# Recognition of an IPT/TIG domain protein by a minibinder

The target is an IPT/TIG domain-containing protein from Alicyclobacillus, possibly a single domain of it. Its site offers an exposed strand edge flanked by loops, with both hydrophobic and charged side chains nearby.

Target sequence: MWMLGASLIGHSISGQHVTTPAQSHSGIRATVISSEPSSEIQITLSGTIQNGALVLPVVLTQNVGGHTVTIKGSAMLDTGDQMAVTVDGTALEEAGEIPSNSVTIYGFGGSSQVRQYLDISIAPAQLSDAPFVSNITAYGGEEVIDQAVGGSAAQGTPYVACIGLPVLSQGTLVVHGNRWSWTYTPLM

Starting design, a 68-residue minibinder: MDEDYLKIVVDLKKFKRLYKETGYKTFYDNFFFQHALEMLETKLPKLKYGPYSFYEEGDKLIIYVKED

Predicted structure:
């Protein structure tokens, strides 16, 4: 009998040599002696390369005046993007009620204005409690996200975010054949 | 399809060292994983809804989270 907590539903055991010290249980010391011991947690995500792009399902959240706006969708992982995070600002504004939590950056010499979206957090869709960015400022707007994802958007993959090199380089990205994996330490 | 995964790796070295230093080998046998899992569930409450599989490899707890 493993000494796993009853709160874990759907427990299964895989891998070789699933041995636990529980078979040698003596039951004498039931007390936690120290503050909560914490081991470093790392998350590894994996997927396939699709139409030349690394695609990750994500949950994107934004705090707006004490209210949380949440959208789900695909993020492109792009080591060639110098921006940390680019978001689909239109999708955020449609999911939330006006006013949005954004500010306009007025450019000079440029023909378009860029919006910054404040308090953005992004996590894998499969584990929304493990964000890899938290409460950051992202750039957005429909034209901005389209430029960031380029040809991948033209191939019919709608993106809610593009995750650039400044974020990806904080973890370990491996590309081998038609598969990718990315390992990071979650922000908790 | 089944090639996509989410893997969680929990480094148990500090936890194991604490148990060795306290002389609680029996405590390791009976409460070590309970504390590790309680800490993990506190930090990642979504694991309560899994399914997932797990095993110990060296000083690490390896967890694979499966799609619902």
């Amino acid at each position: 009998m493993w000494m796993l907590g009853a709160s874990l539903i759907g427990h299964s055991i895989s891998g070789q040599h699933v041995t636990t010290p529980a078979q040698s249980h003596s039951g004498i010391r039931a007390t936690v002696i120290s503050s909560e011991p914490s081991s470093e947690i790392q998350i590894t995500l994996s997927g396939t390369i699709q139409n030349g792009a690394l695609v990750l399902p994500v949950v994107l959240t934004q705090n707006v005046g004490g209210h949380t706006v949440t959208i789900k969708g695909s993020a492109m992982l792009d080591t060639g993007d110098q921006m940390a995070v680019t978001v689909d600002g239109t999708a955020l504004e449609e999911a939330g009620e006006i006013p949005s939590n954004s500010v306009t950056i007025y450019g000079f010499g440029g023909s378009s204005q860029v919006r910054q979206y404040l308090d953005i957090s992004i996590a894998p869709a499969q584990l929304s409690d493990a964000p890899f960015v938290s409460n950051i400022t992202a750039y957005g707007g429909e034209e901005v996200i389209d430029q960031a994802v380029g040809g991948s958007a033209a191939q019919g993959t709608p993106y809610v975010a593009c995750i650039g090199l400044p974020v990806l380089s904080q973890g370990t990205l491996v590309v081998h054949g038609n598969r990718w994996s990315w390992t990071y330490t979650p922000l908790m | 399809m089944d090639e996509d995964y989410l893997k969680i790796v929990v480094d148990l070295k500090k936890f194991k060292r604490l148990y060795k230093e306290t002389g609680y080998k029996t405590f390791y046998d009976n409460f070590f994983f309970q504390h590790a899992l309680e800490m993990l569930e506190t930090k990642l409450p979504k694991l309560k809804y899994g399914p997932y599989s797990f095993y110990e490899e060296g000083d690490k707890l390896i967890i694979y989270v499966k799609e619902d």

The binder's first strand pairs with the target between Glu40 and Ser46, while its helical region reaches target Asp129. All structures and binding outcomes here are computed predictions, not measurements. Each candidate carries mutations in the binder and is compared with the baseline, the best design so far.

## 1. V9T and K46S

Val9 pairs through its backbone with target Gln42. Helical Lys46 rests against target Asp129 and hydrogen-bonds to it through its backbone. With both mutations in place, the binder is predicted to outperform the starting design, and it becomes the baseline.

The pose shifts, Thr9 keeps the pairing, and Ser46 adds a side-chain hydrogen bond to Asp129. A short hydroxyl suits a carboxylate, though either mutation could be responsible.

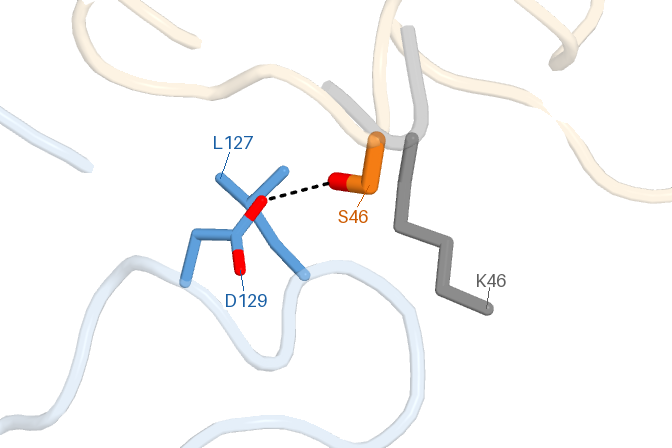
K46S near target Leu127 and Asp129, with the old side chain gray, the new one orange and target residues blue. Throughout, dashed lines are the polar contacts of just the one model drawn; some don't hold up in repeat predictions, and the text doesn't count them.

## 2. L6Y and L18M

Leu6, in the first strand, lies against target Ile43, Leu45, Pro124, Gln126 and Leu127. Helical Leu18 grazes target Glu40. The variant is predicted to bind far worse and is set aside.

The binder moves, Tyr6 loses Ile43 and Pro124, and Met18 finds no lasting partner. Tyrosine may be too bulky for this largely aliphatic patch, but its effect is not isolated.

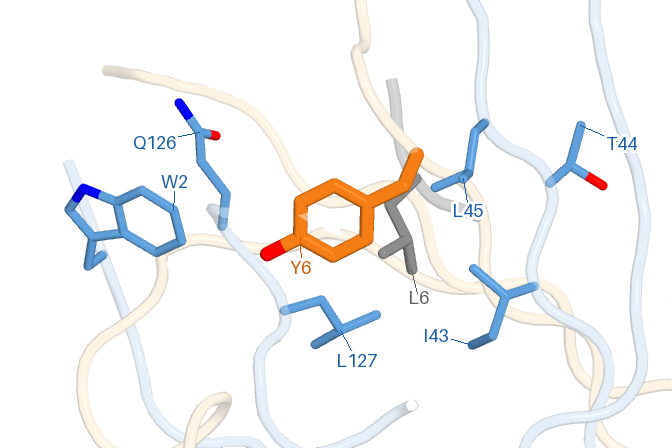
L6Y among target Ile43, Leu45, Gln126 and Leu127.

## 3. L18K

Leu18, with its faint contact to target Glu40, now changes alone. Introducing L18K is expected to lower binding, so the baseline stands.

Lys18 makes no stable contact, and binder Lys14 leaves Glu40 as the pose shifts. The effect may be indirect, through the seating of the helix.

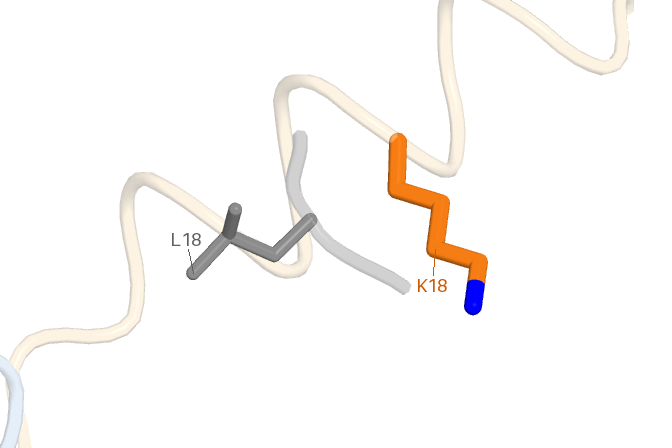
L18K, with no target residue close enough to draw.

## 4. D4F and L6I

Loop residue Asp4 touches target Ser46 and Gly47 and forms a salt bridge with Arg179. Leu6 occupies the patch around target Leu45. Bearing both substitutions, the binder is predicted to bind more strongly, and both are carried forward.

In the shifted pose, Phe4 contacts target Leu45, Ser46, Leu56, Pro57, Gln126 and Trp180, while Ile6 retains Leu45, Gln126 and Leu127. Burying a ring among nonpolar groups plausibly outweighs the lost salt bridge, though Ile6 may contribute.

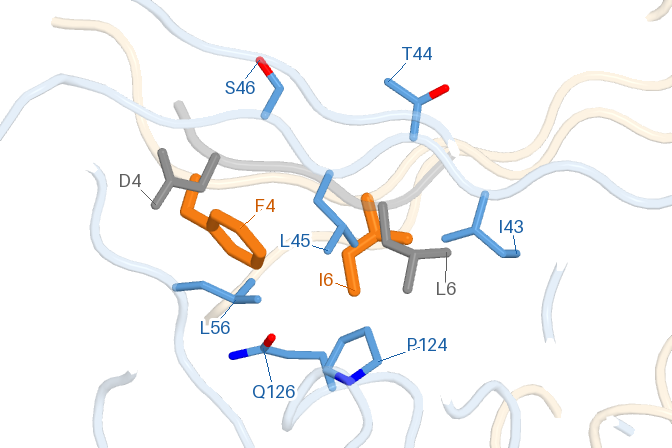
D4F and L6I near target Leu45, Ser46, Leu56 and Gln126.

## 5. F4T and I6E

Phe4 and Ile6 together cover the hydrophobic surface around target Leu45. With these mutations, the binder is predicted to underperform the baseline by a wide margin, and neither is kept.

No reliable pose emerges, so new contacts cannot be assigned. Losing the ring and bringing a charge to a nonpolar surface could each be costly.

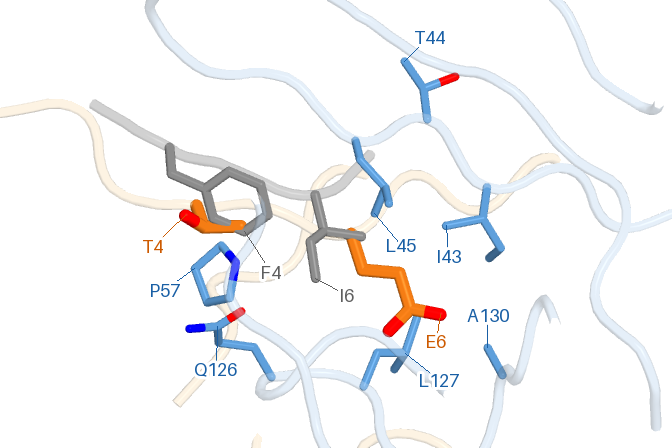
F4T and I6E, laid onto the baseline pose near target Leu45, Pro57 and Leu127.

## 6. P45Y

Pro45, in the third helix, sits against target Asp129. The P45Y variant binds far worse in the prediction and is dropped.

The binder repositions, leaving Tyr45 only brushing target Trp2. Binder Leu44 loses target Asp129 and Ala130, and binder Leu40 loses target Ile41. Proline's compact, rigid ring probably holds this segment in shape.

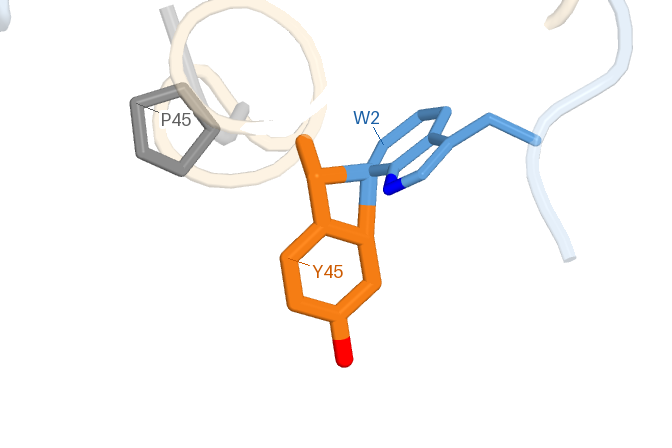
P45Y beside target Trp2.

## 7. Y5R and V65A

Tyr5 pairs with and leans on target Ser46, while Val65, in the third strand, grazes target Gln126. Introducing the pair is expected to lower binding, and the baseline is unchanged.

Arg5 preserves the pairing but lies near target Arg179, suggesting charge repulsion. Ala65 and binder Phe4 both lose Gln126 as the pose moves, so the cause is not settled.

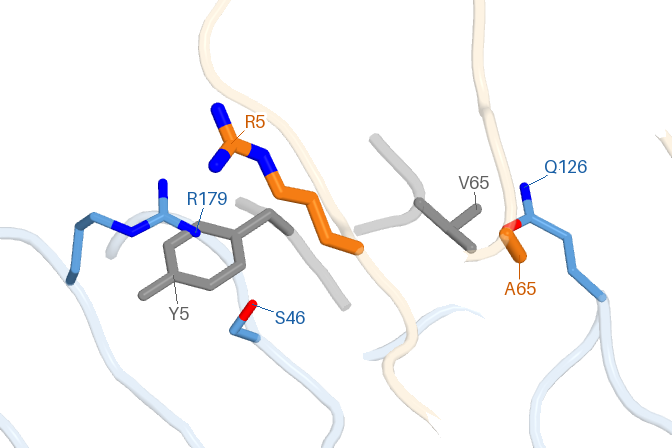
Y5R and V65A with target Ser46, Gln126 and Arg179.

## 8. G50L

Gly50 lies in a loop without lasting target contact. Bearing G50L, the binder is predicted to bind more strongly and becomes the baseline.

The pose changes, giving up contacts with target Gln126, and Leu50 hydrogen-bonds through its backbone to target His17. Replacing flexible glycine may steady the loop leading into the binder's second strand.

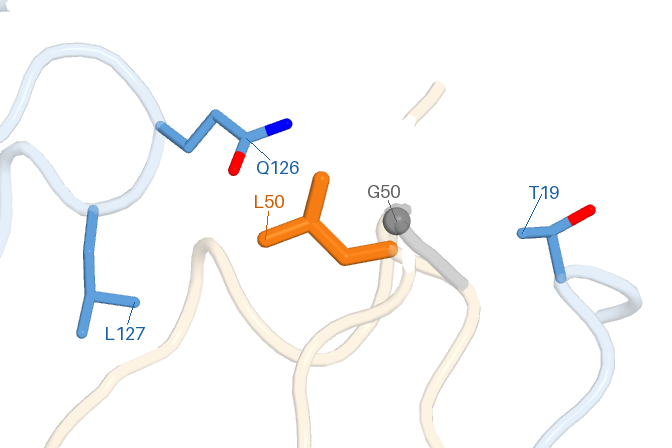
G50L with target Thr19, Gln126 and Leu127.

## 9. F33M and M39V

In the second helix, Phe33 touches target Ile13, while Met39 has no regular partner. With both mutations, the binder is predicted to match the baseline, which stays.

Met33 keeps Ile13 and Val39 reaches target Ala30. The Ile13 contact apparently needs no aromatic ring.

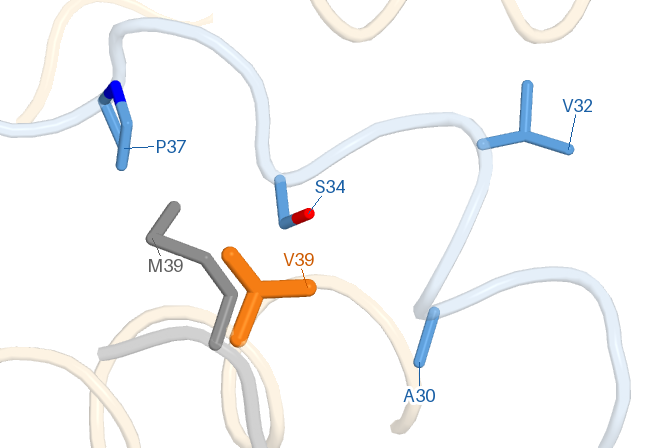
M39V near target Ala30, Val32, Ser34 and Pro37.

## 10. L18K and K25R

Neither Leu18 nor loop residue Lys25 consistently touches the target in this baseline. The variant is predicted to bind about as well and is not adopted.

Both replacements also lie clear of the target, which probably explains the tolerance. Binder Asp2 loses its backbone hydrogen bond to target Arg179 without evident cost.

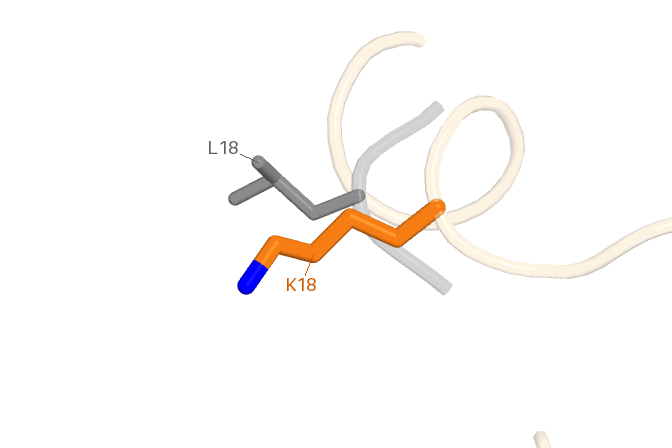
L18K, with no target residue within drawing range.

## 11. Y5V and F54Y

Tyr5 lies along target Ser46. Phe54, in the second strand, pairs with target Gly15 and contacts Trp2, Leu4, Ser14 and Gln16. Introducing both mutations is expected to leave binding intact, and the baseline remains.

Both backbone pairings survive, although Val5 loses its packing and Tyr54 keeps only Gly15 and Gln16. The pairing may matter more than those side-chain contacts.

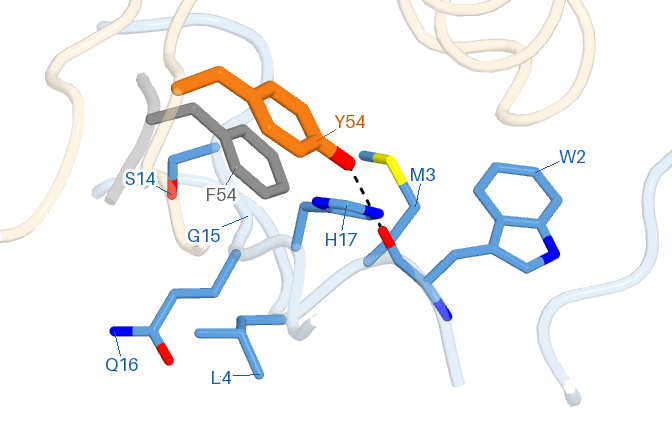
F54Y near target Trp2, Leu4, Gly15 and Gln16.

## 12. Y5S

Tyr5 meets target Ser46 through both backbone and side chain. Bearing Y5S, the binder has essentially unchanged predicted strength, so the baseline is retained.

Despite a shift that releases binder Asp2 and Glu3 from target Arg179, Ser5 still pairs with Ser46. The ring appears dispensable.

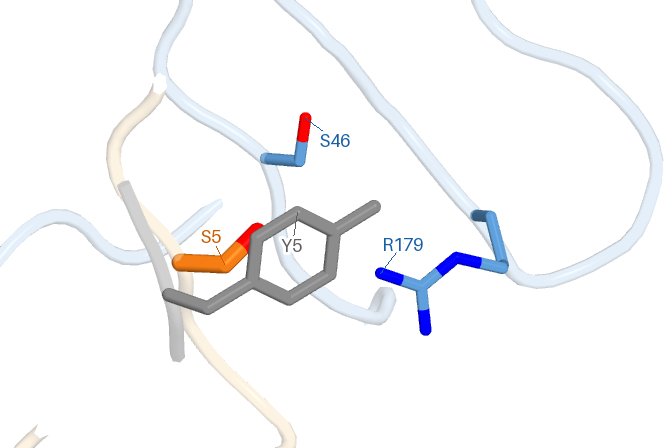
Y5S with target Ser46 and Arg179.

## 13. F15V and S53A

Phe15, in the first helix, has no stable target contact, and Ser53, in the second strand, brushes target Gly15 and Gln16. With these mutations, the binder is predicted to underperform the baseline, and both are discarded.

The pose shifts, Val15 grazes target Ser39, and Ala53 loses contact. Such marginal changes do not explain the decline.

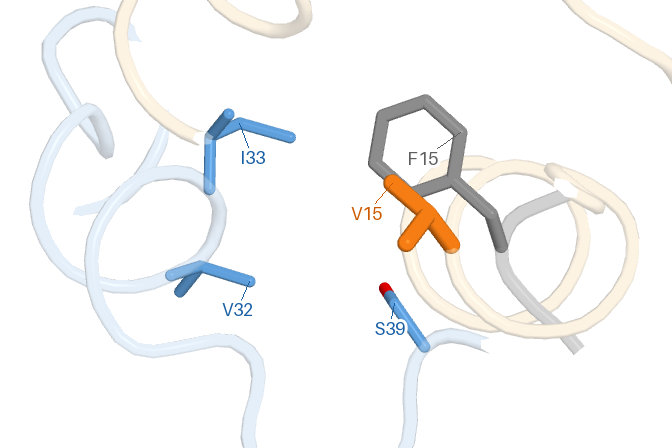
F15V near target Val32, Ile33 and Ser39.

## 14. E41M

Glu41, in the second helix, rests on target Trp2. The E41M variant is predicted to bind worse and is not kept.

Met41 has no persistent partner in the shifted pose, although binder Lys43 reaches target Met188. Glutamate may better suit the polar edge of the indole ring.

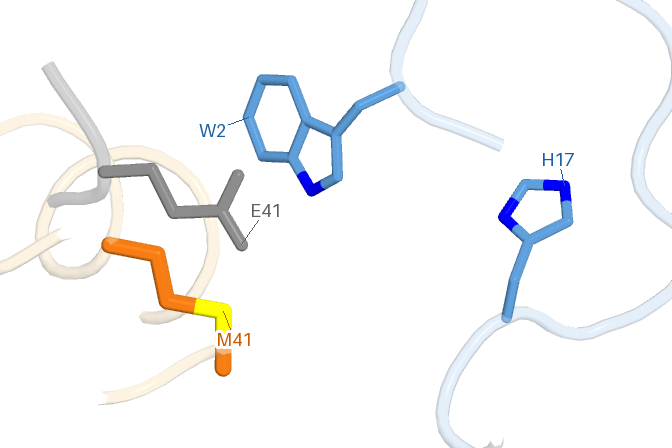
E41M with target Trp2 and His17.

## 15. Y5F and L50I

Tyr5 adjoins target Ser46, and the Leu50 backbone bonds to target His17. Introducing these mutations is expected to preserve binding, leaving the baseline in place.

Phe5 and Ile50 reproduce those contacts, as might be expected of conservative replacements at positions that bond through their backbones.

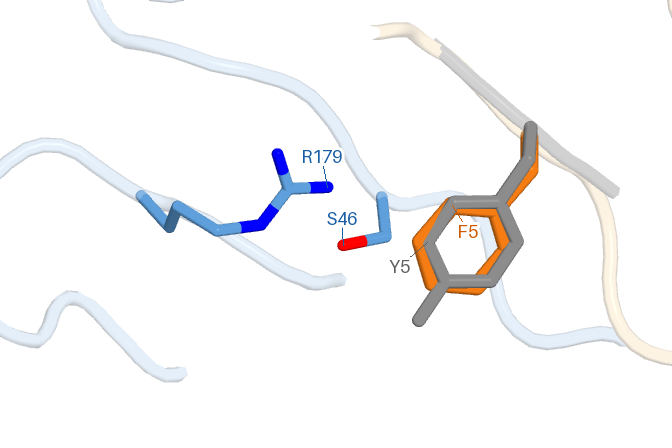
Y5F with target Ser46 and Arg179.

## 16. L18K

Leu18, which makes no lasting target contact, changes alone on the current baseline. Bearing L18K, the binder is predicted to bind with about the same strength, and the mutation is not adopted.

Lys18 skims target Val32 and Ser35, while binder Glu41 gains a hydrogen bond to target Trp2. The contrast with candidate 3 suggests that this mutation's cost depends on the surrounding design and pose.

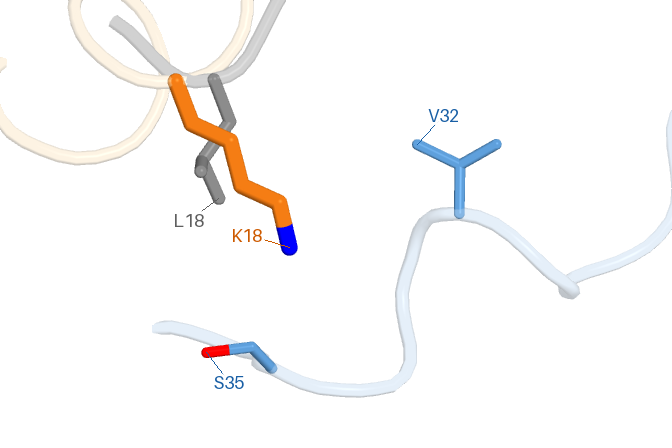
L18K near target Val32 and Ser35.

## 17. Y52F and F54M

Tyr52, in the second strand, hydrogen-bonds to target Trp2 and pairs with and lies against His17. Phe54 pairs with target Gly15 and covers its surroundings. With both mutations, the binder is predicted to underperform the baseline, which stands.

The pose moves and both pairings disappear: Phe52 only grazes target Ile9, and Met54 loses contact. The missing hydroxyl, the missing ring or both may unseat the strand.

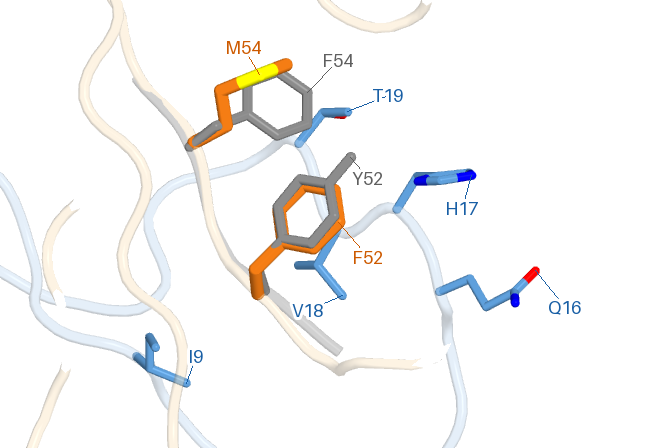
Y52F and F54M near target Ile9, Gln16 and His17.

## 18. F15W and Y52L

Phe15 lacks a regular target partner, whereas Tyr52 engages target Trp2 and His17. The variant is predicted to bind worse and is set aside.

In the shifted pose, Trp15 meets target Glu36 and Ser39, but Leu52 loses tyrosine's contacts and merely brushes target Leu4 and Leu8. Both candidates lacking Tyr52 decline, which suggests a role for its hydroxyl, though neither isolates it.

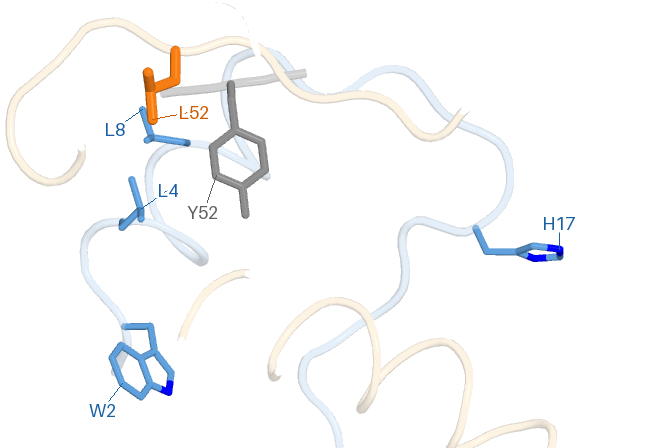
Y52L with target Trp2, Leu4, Leu8 and His17.

## What the target wants from a binder

The best design is candidate 8, carrying D4F, L6I, V9T, K46S and G50L. It is predicted to bind far better than the starting design, with a confidently modelled interface.

Final sequence: MDEFYIKITVDLKKFKRLYKETGYKTFYDNFFFQHALEMLETKLPSLKYLPYSFYEEGDKLIIYVKED

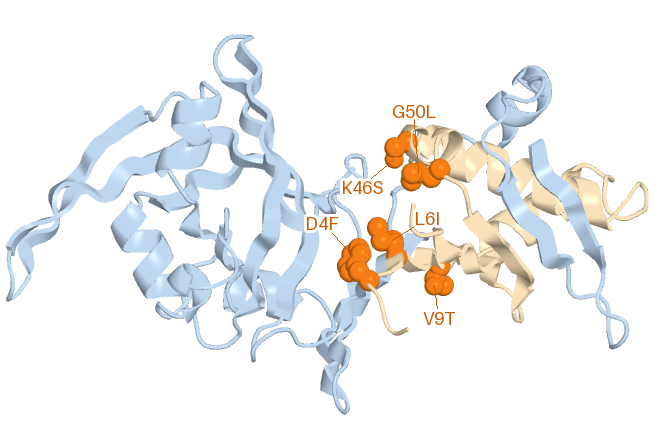
The final complex, with the target pale blue, the binder pale orange and side chains that differ from the start as orange spheres.

The predictions favor backbone pairing along two target segments, Glu40 to Ser46 and Ile13 to His17. Beside the first, they favor an aromatic residue at binder position 4, reaching target Leu56, Pro57 and Trp180, and aliphatic residues at 6 and 8, against target Leu45, Ile43 and Leu127. Beside the second, they favor leucine or isoleucine at binder position 50, tyrosine at 52 and an aromatic ring at 54, with binder Glu41 against target Trp2. At target Asp129, binder Pro45 and Ser46 are the preferred pair.

Binder position 5 tolerates varied uncharged residues. The predictions disfavor tyrosine at binder position 45 and methionine at 41. Less certainly, because these were tried in pairs, they argue against threonine at 4, arginine at 5, tyrosine or glutamate at 6, and any loss of Tyr52.